# Mutations in a nanobody against a LAGLIDADG homing endonuclease domain protein

The target was a homing endonuclease LAGLIDADG domain-containing protein from Bacteria candidate phyla.

Target sequence: MLSDNQSDADNQQERPSIENIPEDTGWYLSGFTDGEGSFNVSTINRNKDFKTGWKIALSFNISQRDTTVLNLFQKTLQCGTFRKRKDGVTYYEVRRIDDLQNTVIPFFERFILKSVSKRKQFEIFREILQIVAQKEHLTTNGLKKIFLLRQTIVVGRKRKYTLEQILSRSHIRNPQRLHA

Starting nanobody, numbered sequentially along the chain: QVQLVETGGGLVQAGGSLRLSCAASGRTFSEYYMAWFRQAPGTEREFVALIFLYLTTYYADSVKGRFVISRDNDKNMAYLQMNSLKSEDTAIYYCGATRRYVTNLSDLRNGVDYWGQGTQVTVSS

A model of the two together, with the target as the first chain:
Amino acid sequence: MLSDNQSDADNQQERPSIENIPEDTGWYLSGFTDGEGSFNVSTINRNKDFKTGWKIALSFNISQRDTTVLNLFQKTLQCGTFRKRKDGVTYYEVRRIDDLQNTVIPFFERFILKSVSKRKQFEIFREILQIVAQKEHLTTNGLKKIFLLRQTIVVGRKRKYTLEQILSRSHIRNPQRLHA
Amino acid sequence: QVQLVETGGGLVQAGGSLRLSCAASGRTFSEYYMAWFRQAPGTEREFVALIFLYLTTYYADSVKGRFVISRDNDKNMAYLQMNSLKSEDTAIYYCGATRRYVTNLSDLRNGVDYWGQGTQVTVSS
Repeated sequence: MLSDNQSDADNQQERPSIENIPEDTGWYLSGFTDGEGSFNVSTINRNKDFKTGWKIALSFNISQRDTTVLNLFQKTLQCGTFRKRKDGVTYYEVRRIDDLQNTVIPFFERFILKSVSKRKQFEIFREILQIVAQKEHLTTNGLKKIFLLRQTIVVGRKRKYTLEQILSRSHIRNPQRLHA
Repeated sequence: QVQLVETGGGLVQAGGSLRLSCAASGRTFSEYYMAWFRQAPGTEREFVALIFLYLTTYYADSVKGRFVISRDNDKNMAYLQMNSLKSEDTAIYYCGATRRYVTNLSDLRNGVDYWGQGTQVTVSS
């Protein structure tokens, strides 16, 4: 049976080298992300499917009708997938935790976003990604941190929901107190 | 360029408490994760606590539940509240700053961009 019995050298070659990305390409894509990119954190009520009743989905994405720049993102980052909508818009998306942690995050650490609101969105995304990558979102405390962090994005994009409104939609507000 | 200065160290009896402060110079403090490390004689500098920009914190197992890391971005300060101190907590405590994402906490020490000069904490029995 072929097992993935890899050497240390193979592990060193699994990721693109951010240092080797040409500066003109890197800064172009960072500038494009300032205007058109999104770092999304989706919280989905899945009472049946998860301990907490919530699924956390993370993505970096860009949508365009013309796929030229989307192809450049995929070629440069060596990860991500395309999704085409019915209306002809195509999304370039990076959703795998490994690709987000080891390619997307380091890319924007080198090619820093300049828009204040986009940079804050990215920084919040980084904290939530750490919580999810450490599997802490499977606990009450970790999930609460994620919702609180999402609330702070409101400063840059005027959200309607307060922290209390977001927390009131959680199935795990005080489960033990109701019965203990 | 960020400069870090630790204060608040000293001699304390076992079971006691100390609060360490880390003052940062520079207007970009709010862009750095802040960490505390410690080093006893003859050992390598070991991780104690880490705080991200907003809410997320991590602790070494040996201090979890006893130490609390915090930060105040308006004052450019990071803090380490140390409670229920033990003789094994005796060390030089260092404040560190990094902008790098922490994939693996065991690698954090090598990813620190700026270190303070350290402050001595001595816990007597």

All structures and binding effects here are computed estimates that only experiments could confirm.

## Y58F

Binder Y58, in CDR2, lay against target Q130, Q134 and E136 and hydrogen-bonded to E136. The Y58F variant was predicted to bind more strongly than the starting design and became the current lead.

F58 gave up the hydrogen bond but kept those neighbors and added target I131, which binder T56 now reached too. Binder Y54 and L55 lost some contacts. Nonpolar packing around I131 probably outweighed the losses.

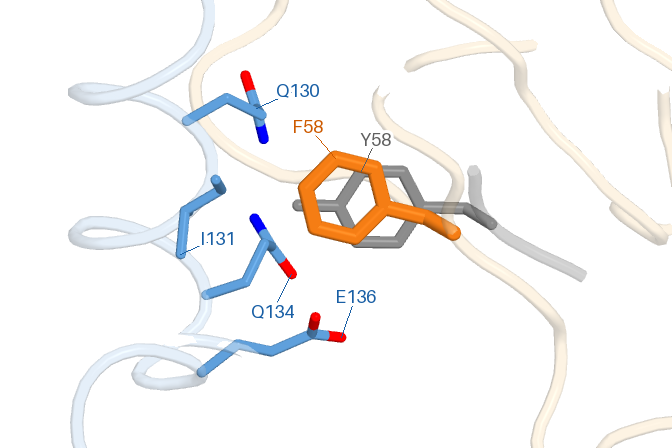
Y58F beside target Q130, I131, Q134 and E136, with the old side chain gray, the new one orange and target residues blue. Throughout, dashed lines are the polar contacts of just the one model drawn; only those that persist from model to model count as bonds in the text.

## N104F

Binder N104, in CDR3, only grazed target Q134. Relative to the current lead, N104F seemed in the model to disfavor complex formation, and it was dropped.

F104 found no stable partner. CDR2 gained a few contacts, but binder R99 lost its backbone hydrogen bond to target R126. An unpaired ring may have unsettled CDR3.

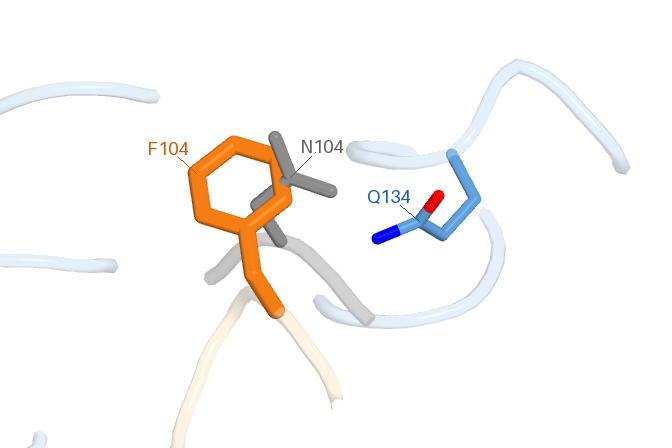
N104F beside target Q134.

## T103G

Binder T103, in CDR3, hydrogen-bonded to target N102 and, through its backbone, to Q134. Built from the current lead, the T103G variant was the stronger predicted binder and took its place.

G103 made a backbone hydrogen bond to target Q130 instead, and binder Y33 gained contact with target E123. Glycine's flexibility may have helped this version of the loop settle against Q130.

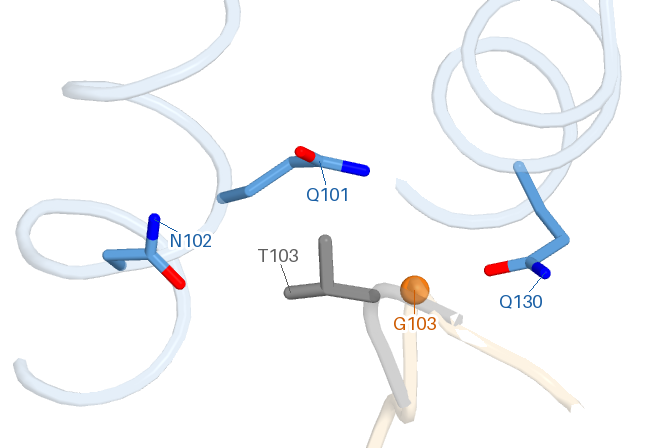
T103G beside target Q101, N102 and Q130.

## Y101F

Binder Y101, in CDR3, nestled among target Q101, I105, R126, L129 and Q130. It hydrogen-bonded to target Q101 and Q130, and its backbone bonded to E109. For the Y101F variant, predicted affinity declined sharply, so the tyrosine stayed.

The complex could not be modelled reliably. Since only a hydroxyl had been removed, this lead may have depended on the tyrosine's polar contacts.

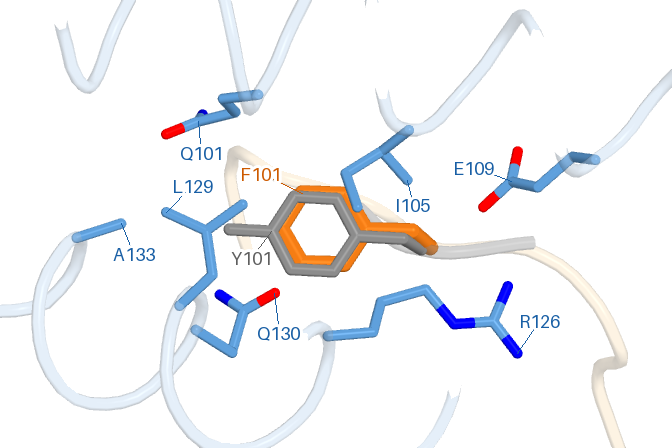
Y101F amid target Q101, I105, E109, R126, L129, Q130 and A133.

## E31P

Binder E31, in CDR1, formed a salt bridge with target R119. In predicted binding, E31P made the nanobody inferior to the current lead, and it was not kept.

P31 had no lasting target contact. Binder Y33 shifted its packing from target E123 to R126, and binder Y101 lost its hydrogen bond to target Q130. Losing the charge pair was a likely cost, though proline may also have bent the loop.

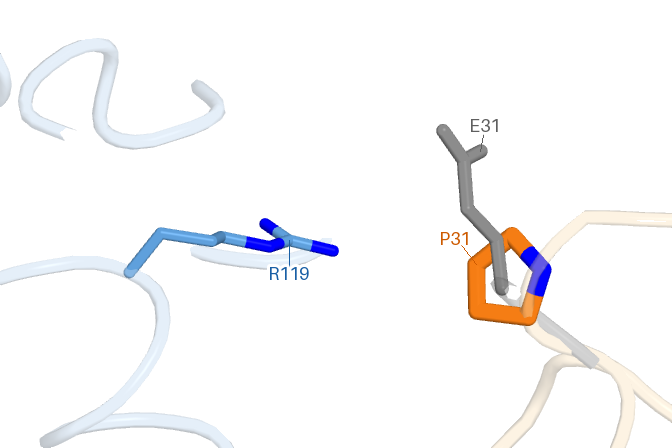
E31P beside target R119.

## F52Y and Y101F

Binder F52, in CDR2, rested on target E127 and Q130, while binder Y101 hydrogen-bonded to target Q101 and Q130. Carrying F52Y and Y101F, the modelled complex appeared far less stable than the current lead's, and the pair was discarded.

Y52 added a hydrogen bond to target Q130. F101 kept most of its packing but lost target R126 and all its hydrogen bonds, and binder Y33 no longer lay against target E123. The new hydroxyl evidently could not offset Y101F in this background.

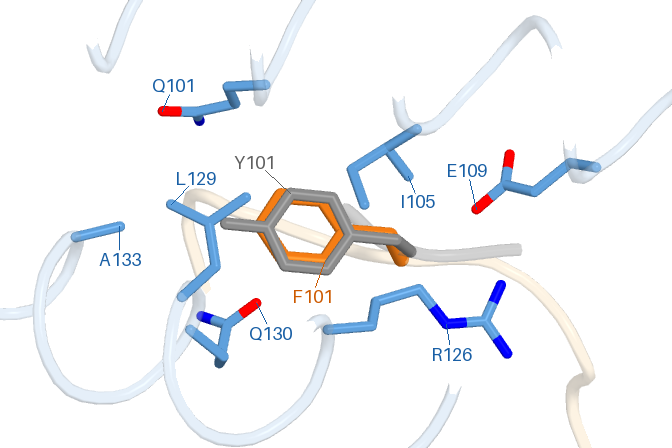
Y101F, from the double variant, amid target Q101, I105, E109, R126, L129, Q130 and A133.

## Y54L

Binder Y54, in CDR2, touched target K120, E123, I124, E127 and T152, with a backbone hydrogen bond to E127. The Y54L variant was predicted to bind about as strongly as the current lead, which remained in place.

L54 kept the backbone bond and traded target K120 and T152 for L149. Leucine apparently covered this partly hydrophobic patch as well as the ring did.

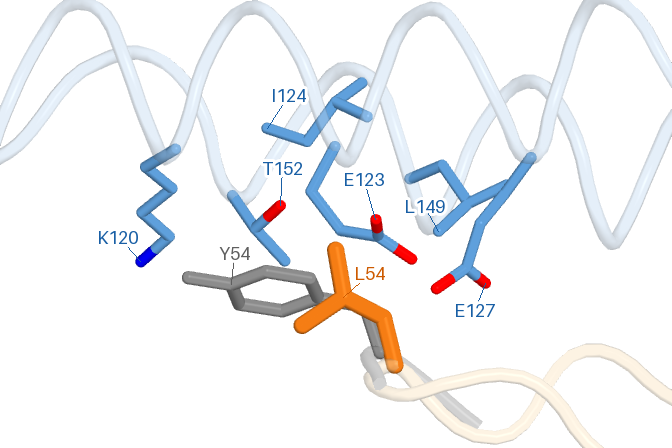
Y54L beside target K120, E123, I124, E127, L149 and T152.

## Y33P and F52Y

Binder Y33, in CDR1, hydrogen-bonded to target E123 and R126, and binder F52 lay against target E127 and Q130. Together, Y33P and F52Y seemed in the model to favor complex formation, and this variant became the current lead.

P33 merely brushed target R126. Target Q130 gained a hydrogen bond from binder Y52 and contact with binder L105, while losing its hydrogen bond to binder Y101. The rearrangement around Q130 may explain the gain, but neither mutation was tested alone.

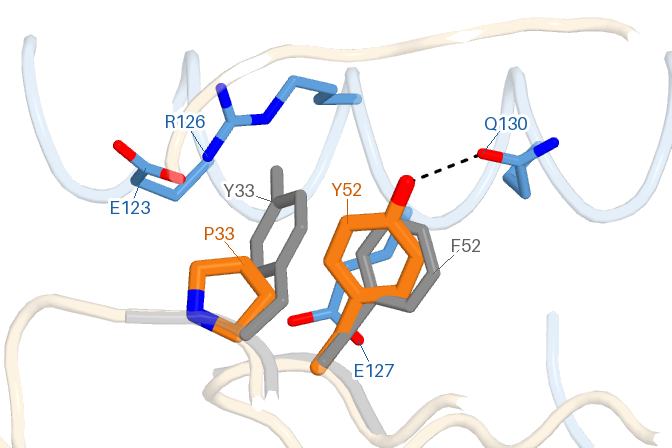
F52Y and Y33P beside target E123, R126, E127 and Q130.

## Y54L on the P33/Y52 background

Binder Y54 now touched target K120, I124 and E127 and still bonded to E127 through its backbone. Built from the current lead, the Y54L variant was predicted to be neither stronger nor weaker, and it was not adopted.

L54 again kept the backbone bond, exchanging target K120 for E123 and L149, while binder Y52 reached target R126. The position did not seem to need an aromatic ring.

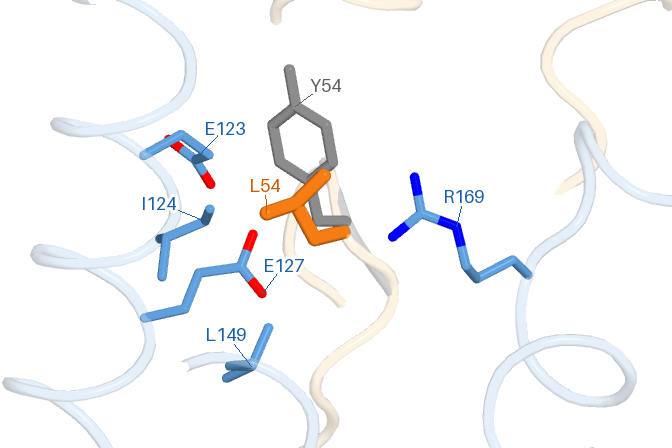
Y54L, with the old binder laid onto the new pose, beside target E123, I124, E127, L149 and R169.

## Y101F on the P33/Y52 background

Binder Y101 retained its packing and its backbone bond to target E109, but its only other hydrogen bond was now to target Q101. For the Y101F variant, predicted affinity held roughly steady, and the lead was unchanged.

F101 preserved the packing and the E109 bond, although binder G103 lost its bond to target Q130. This variant differed from the earlier F52Y/Y101F variant only by Y33P, suggesting that the proline made the hydroxyl dispensable, perhaps by changing how the loops sat.

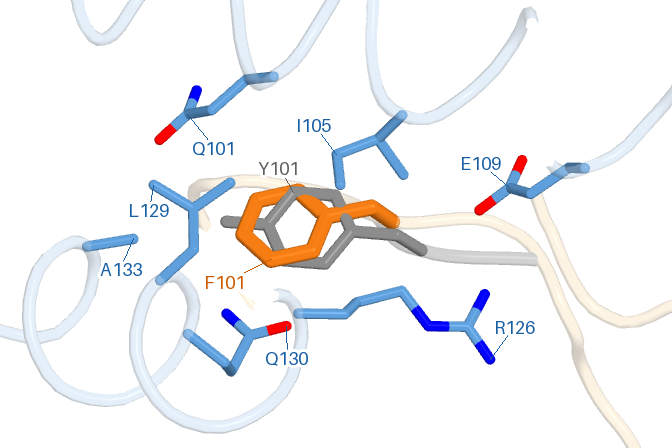
Y101F amid target Q101, I105, E109, R126, L129, Q130 and A133.

## L55D and Y101F

Binder L55, in CDR2, made only glancing contact with target E127, and binder Y101 occupied its site by target I105 and L129. In predicted binding, L55D with Y101F made the nanobody far inferior to the current lead, and both were set aside.

No dependable binding mode emerged. Because Y101F alone had been tolerated in this background, suspicion fell on the aspartate.

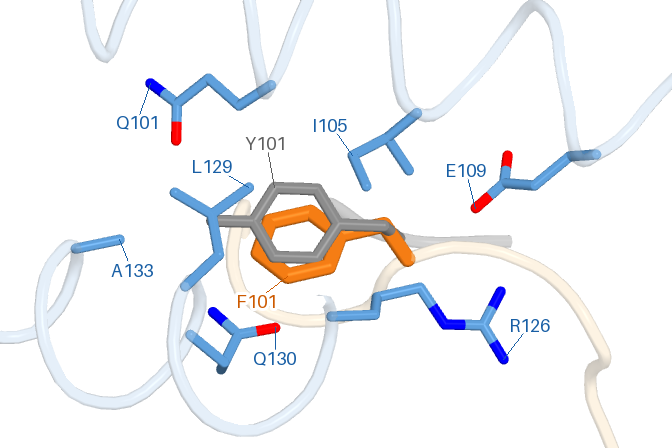
Y101F, with the variant laid onto the earlier design's pose, amid target Q101, I105, E109, R126, L129, Q130 and A133.

## Y101D

The ring of binder Y101 lay against target I105, L129 and their polar neighbors. Carrying Y101D, the modelled complex appeared much less stable than the current lead's, so the mutation was rejected.

The nanobody could not be placed with confidence. Aspartate probably left the hydrophobic site unfilled while bringing a negative charge near target E109.

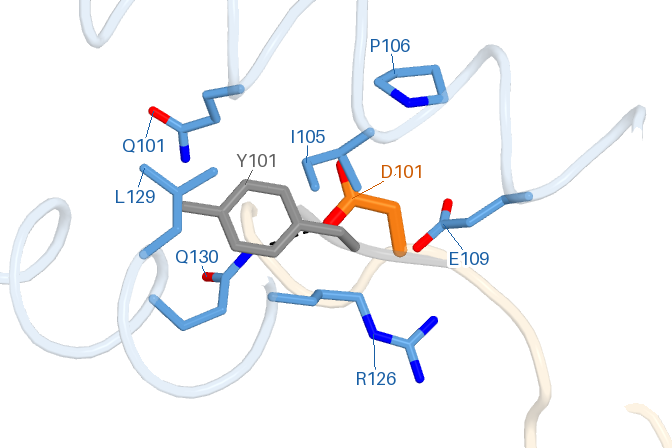
Y101D amid target Q101, I105, P106, E109, R126, L129 and Q130.

## L55D

Binder L55 lightly touched target E127. The L55D variant was predicted to bind far less strongly than the current lead and was dropped.

Again there was no reliable pose, so L55D alone could account for the earlier double variant's loss. Leucine's sparse contacts did not explain an effect this large. Aspartate may have repelled target E127 or distorted the CDR2 turn that bonded to it.

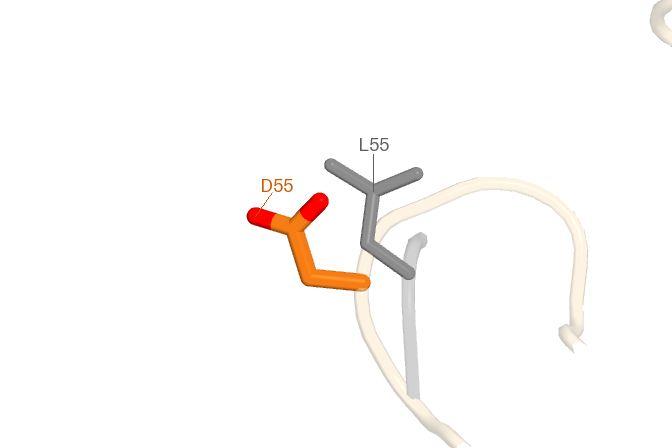
L55D, with the variant laid onto the earlier design's pose and no target residue close enough to be drawn.

## P33T and Y54I

Binder P33 skimmed target R126, and binder Y54 touched target K120, I124 and E127. Relative to the current lead, P33T with Y54I seemed in the model to strongly disfavor complex formation, and neither was kept.

T33 had no persistent contact. I54 kept its backbone bond to target E127 and traded K120 for L149, much as leucine had. In CDR3, binder V102 lost its backbone bond to target Q130, while binder G103 gained one to target Q134. Losing proline or adding a β-branched residue may have shifted the loops, but the two effects could not be separated.

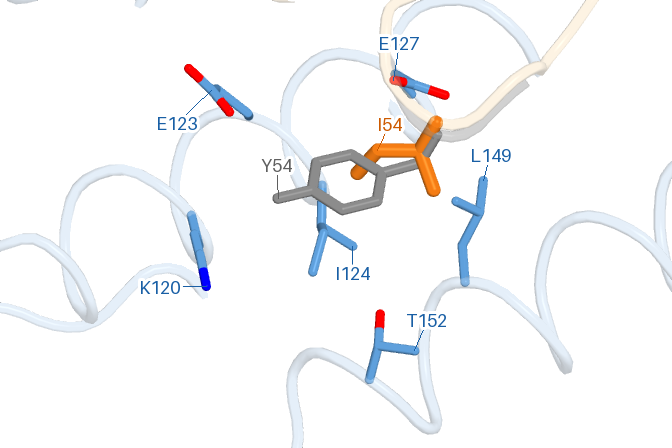
Y54I, from the double variant, beside target K120, E123, I124, E127, L149 and T152.

## L105F

Binder L105, in CDR3, leaned on target Q130 and Q134. Built from the current lead, the L105F variant was the weaker predicted binder, so leucine stayed.

F105 touched the same residues, but the backbone bond of binder G103 moved from target Q130 to Q134. The larger ring probably displaced the loop without finding new partners.

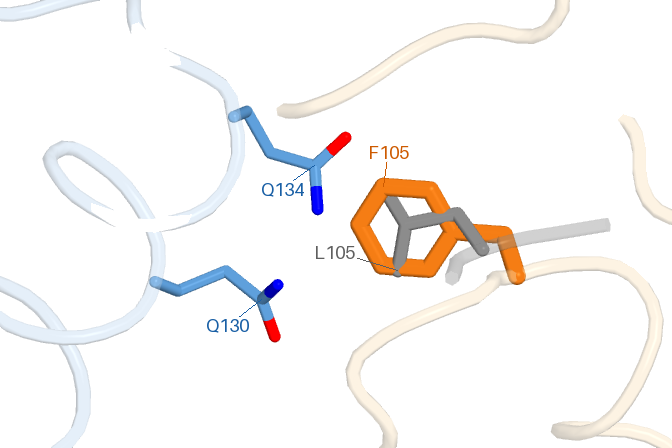
L105F beside target Q130 and Q134.

## P33E and Y101L

Binder P33 sat at the edge of target R126, and binder Y101 filled the site between target Q101, I105, R126, L129 and Q130. With P33E and Y101L, predicted affinity declined steeply, and the lead was retained.

E33 formed a salt bridge with target R126 but also approached the like-charged E127. L101 only grazed target E109 and Q130. Binder Y52 and V102 lost their hydrogen bonds to target Q130, and binder L105 lost contact with it. Both repulsion and the missing ring could have contributed.

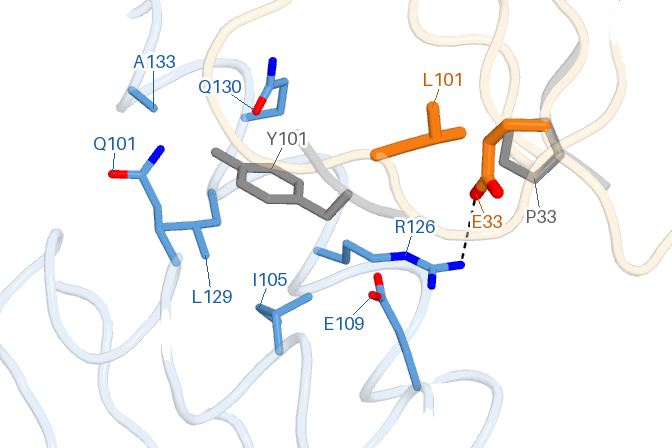
Y101L and P33E with target Q101, I105, E109, R126, L129, Q130 and A133.

## Y54D and Y101T

Binder Y54 lay against target K120, I124 and E127, and binder Y101 held its site by target I105 and L129. In predicted binding, Y54D with Y101T made the nanobody greatly inferior to the current lead, and the pair was discarded.

No trustworthy complex was obtained. Aspartate near target E127 and a small side chain in place of the binder Y101 ring were both plausible causes, and neither was isolated.

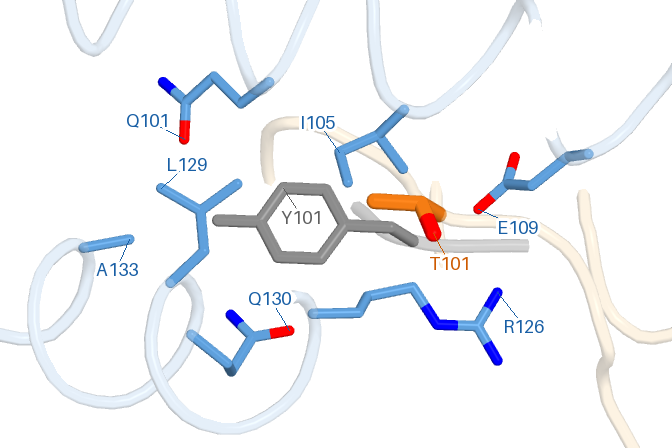
Y101T, with the variant laid onto the earlier design's pose, amid target Q101, I105, E109, R126, L129, Q130 and A133.

## G103T

Binder G103 made a backbone hydrogen bond to target Q130. Carrying G103T, which restored the original residue, the modelled complex appeared about as stable as the current lead's, and glycine was kept.

T103 touched and hydrogen-bonded to target Q101 instead, apparently an even exchange. Glycine's earlier advantage therefore seemed to depend on the background.

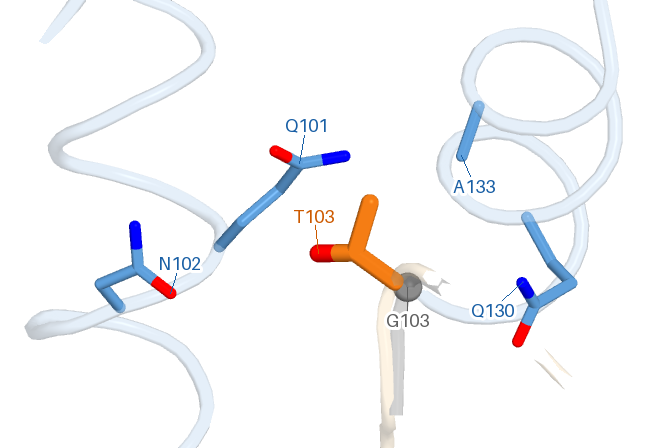
G103T beside target Q101, N102, Q130 and A133.

## The design with Y33P, F52Y, Y58F and T103G

The best design carried these four mutations. It had a confidently modelled interface and was predicted to bind far more strongly than the starting nanobody.

Final sequence: QVQLVETGGGLVQAGGSLRLSCAASGRTFSEYPMAWFRQAPGTEREFVALIYLYLTTFYADSVKGRFVISRDNDKNMAYLQMNSLKSEDTAIYYCGATRRYVGNLSDLRNGVDYWGQGTQVTVSS

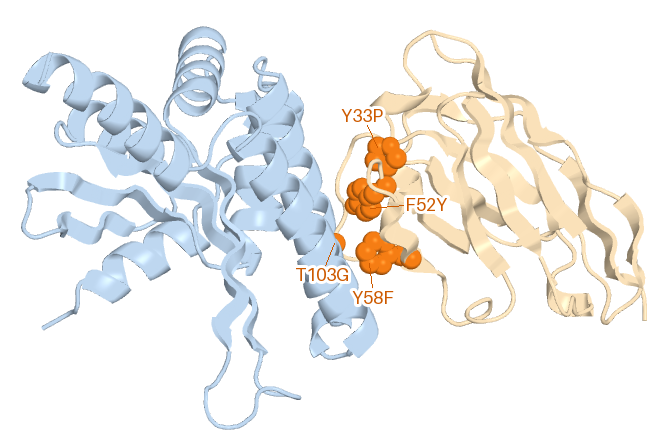
The whole final complex, with the target pale blue, the binder pale orange and the side chains that differ from the start as orange spheres.

## What the predictions favored against this target

The interface centered on the helical stretch around target E127 and Q130. Binder L53, Y54 and T56 hydrogen-bonded to target E127, the first two through their backbones. Binder Y52, V102 and G103 bonded to target Q130, and the backbone of binder R99 bonded to target R126.

The predictions favored an aromatic ring at binder position 101, against target I105 and L129. Tyrosine was the safer choice, since phenylalanine matched it only with P33 present. They also favored phenylalanine at binder 58, against target I131, the P33/Y52 pair, and leucine over phenylalanine at binder 105. Binder 54 accepted tyrosine or leucine, and in the final background binder 103 accepted glycine or threonine.

The predictions argued against aspartate at binder 55 or 101, proline in place of binder E31, and phenylalanine at binder 104. Every variant that put an acid near target E127 or removed the ring at binder 101 fared much worse in the models, although several carried a second mutation that could share the blame.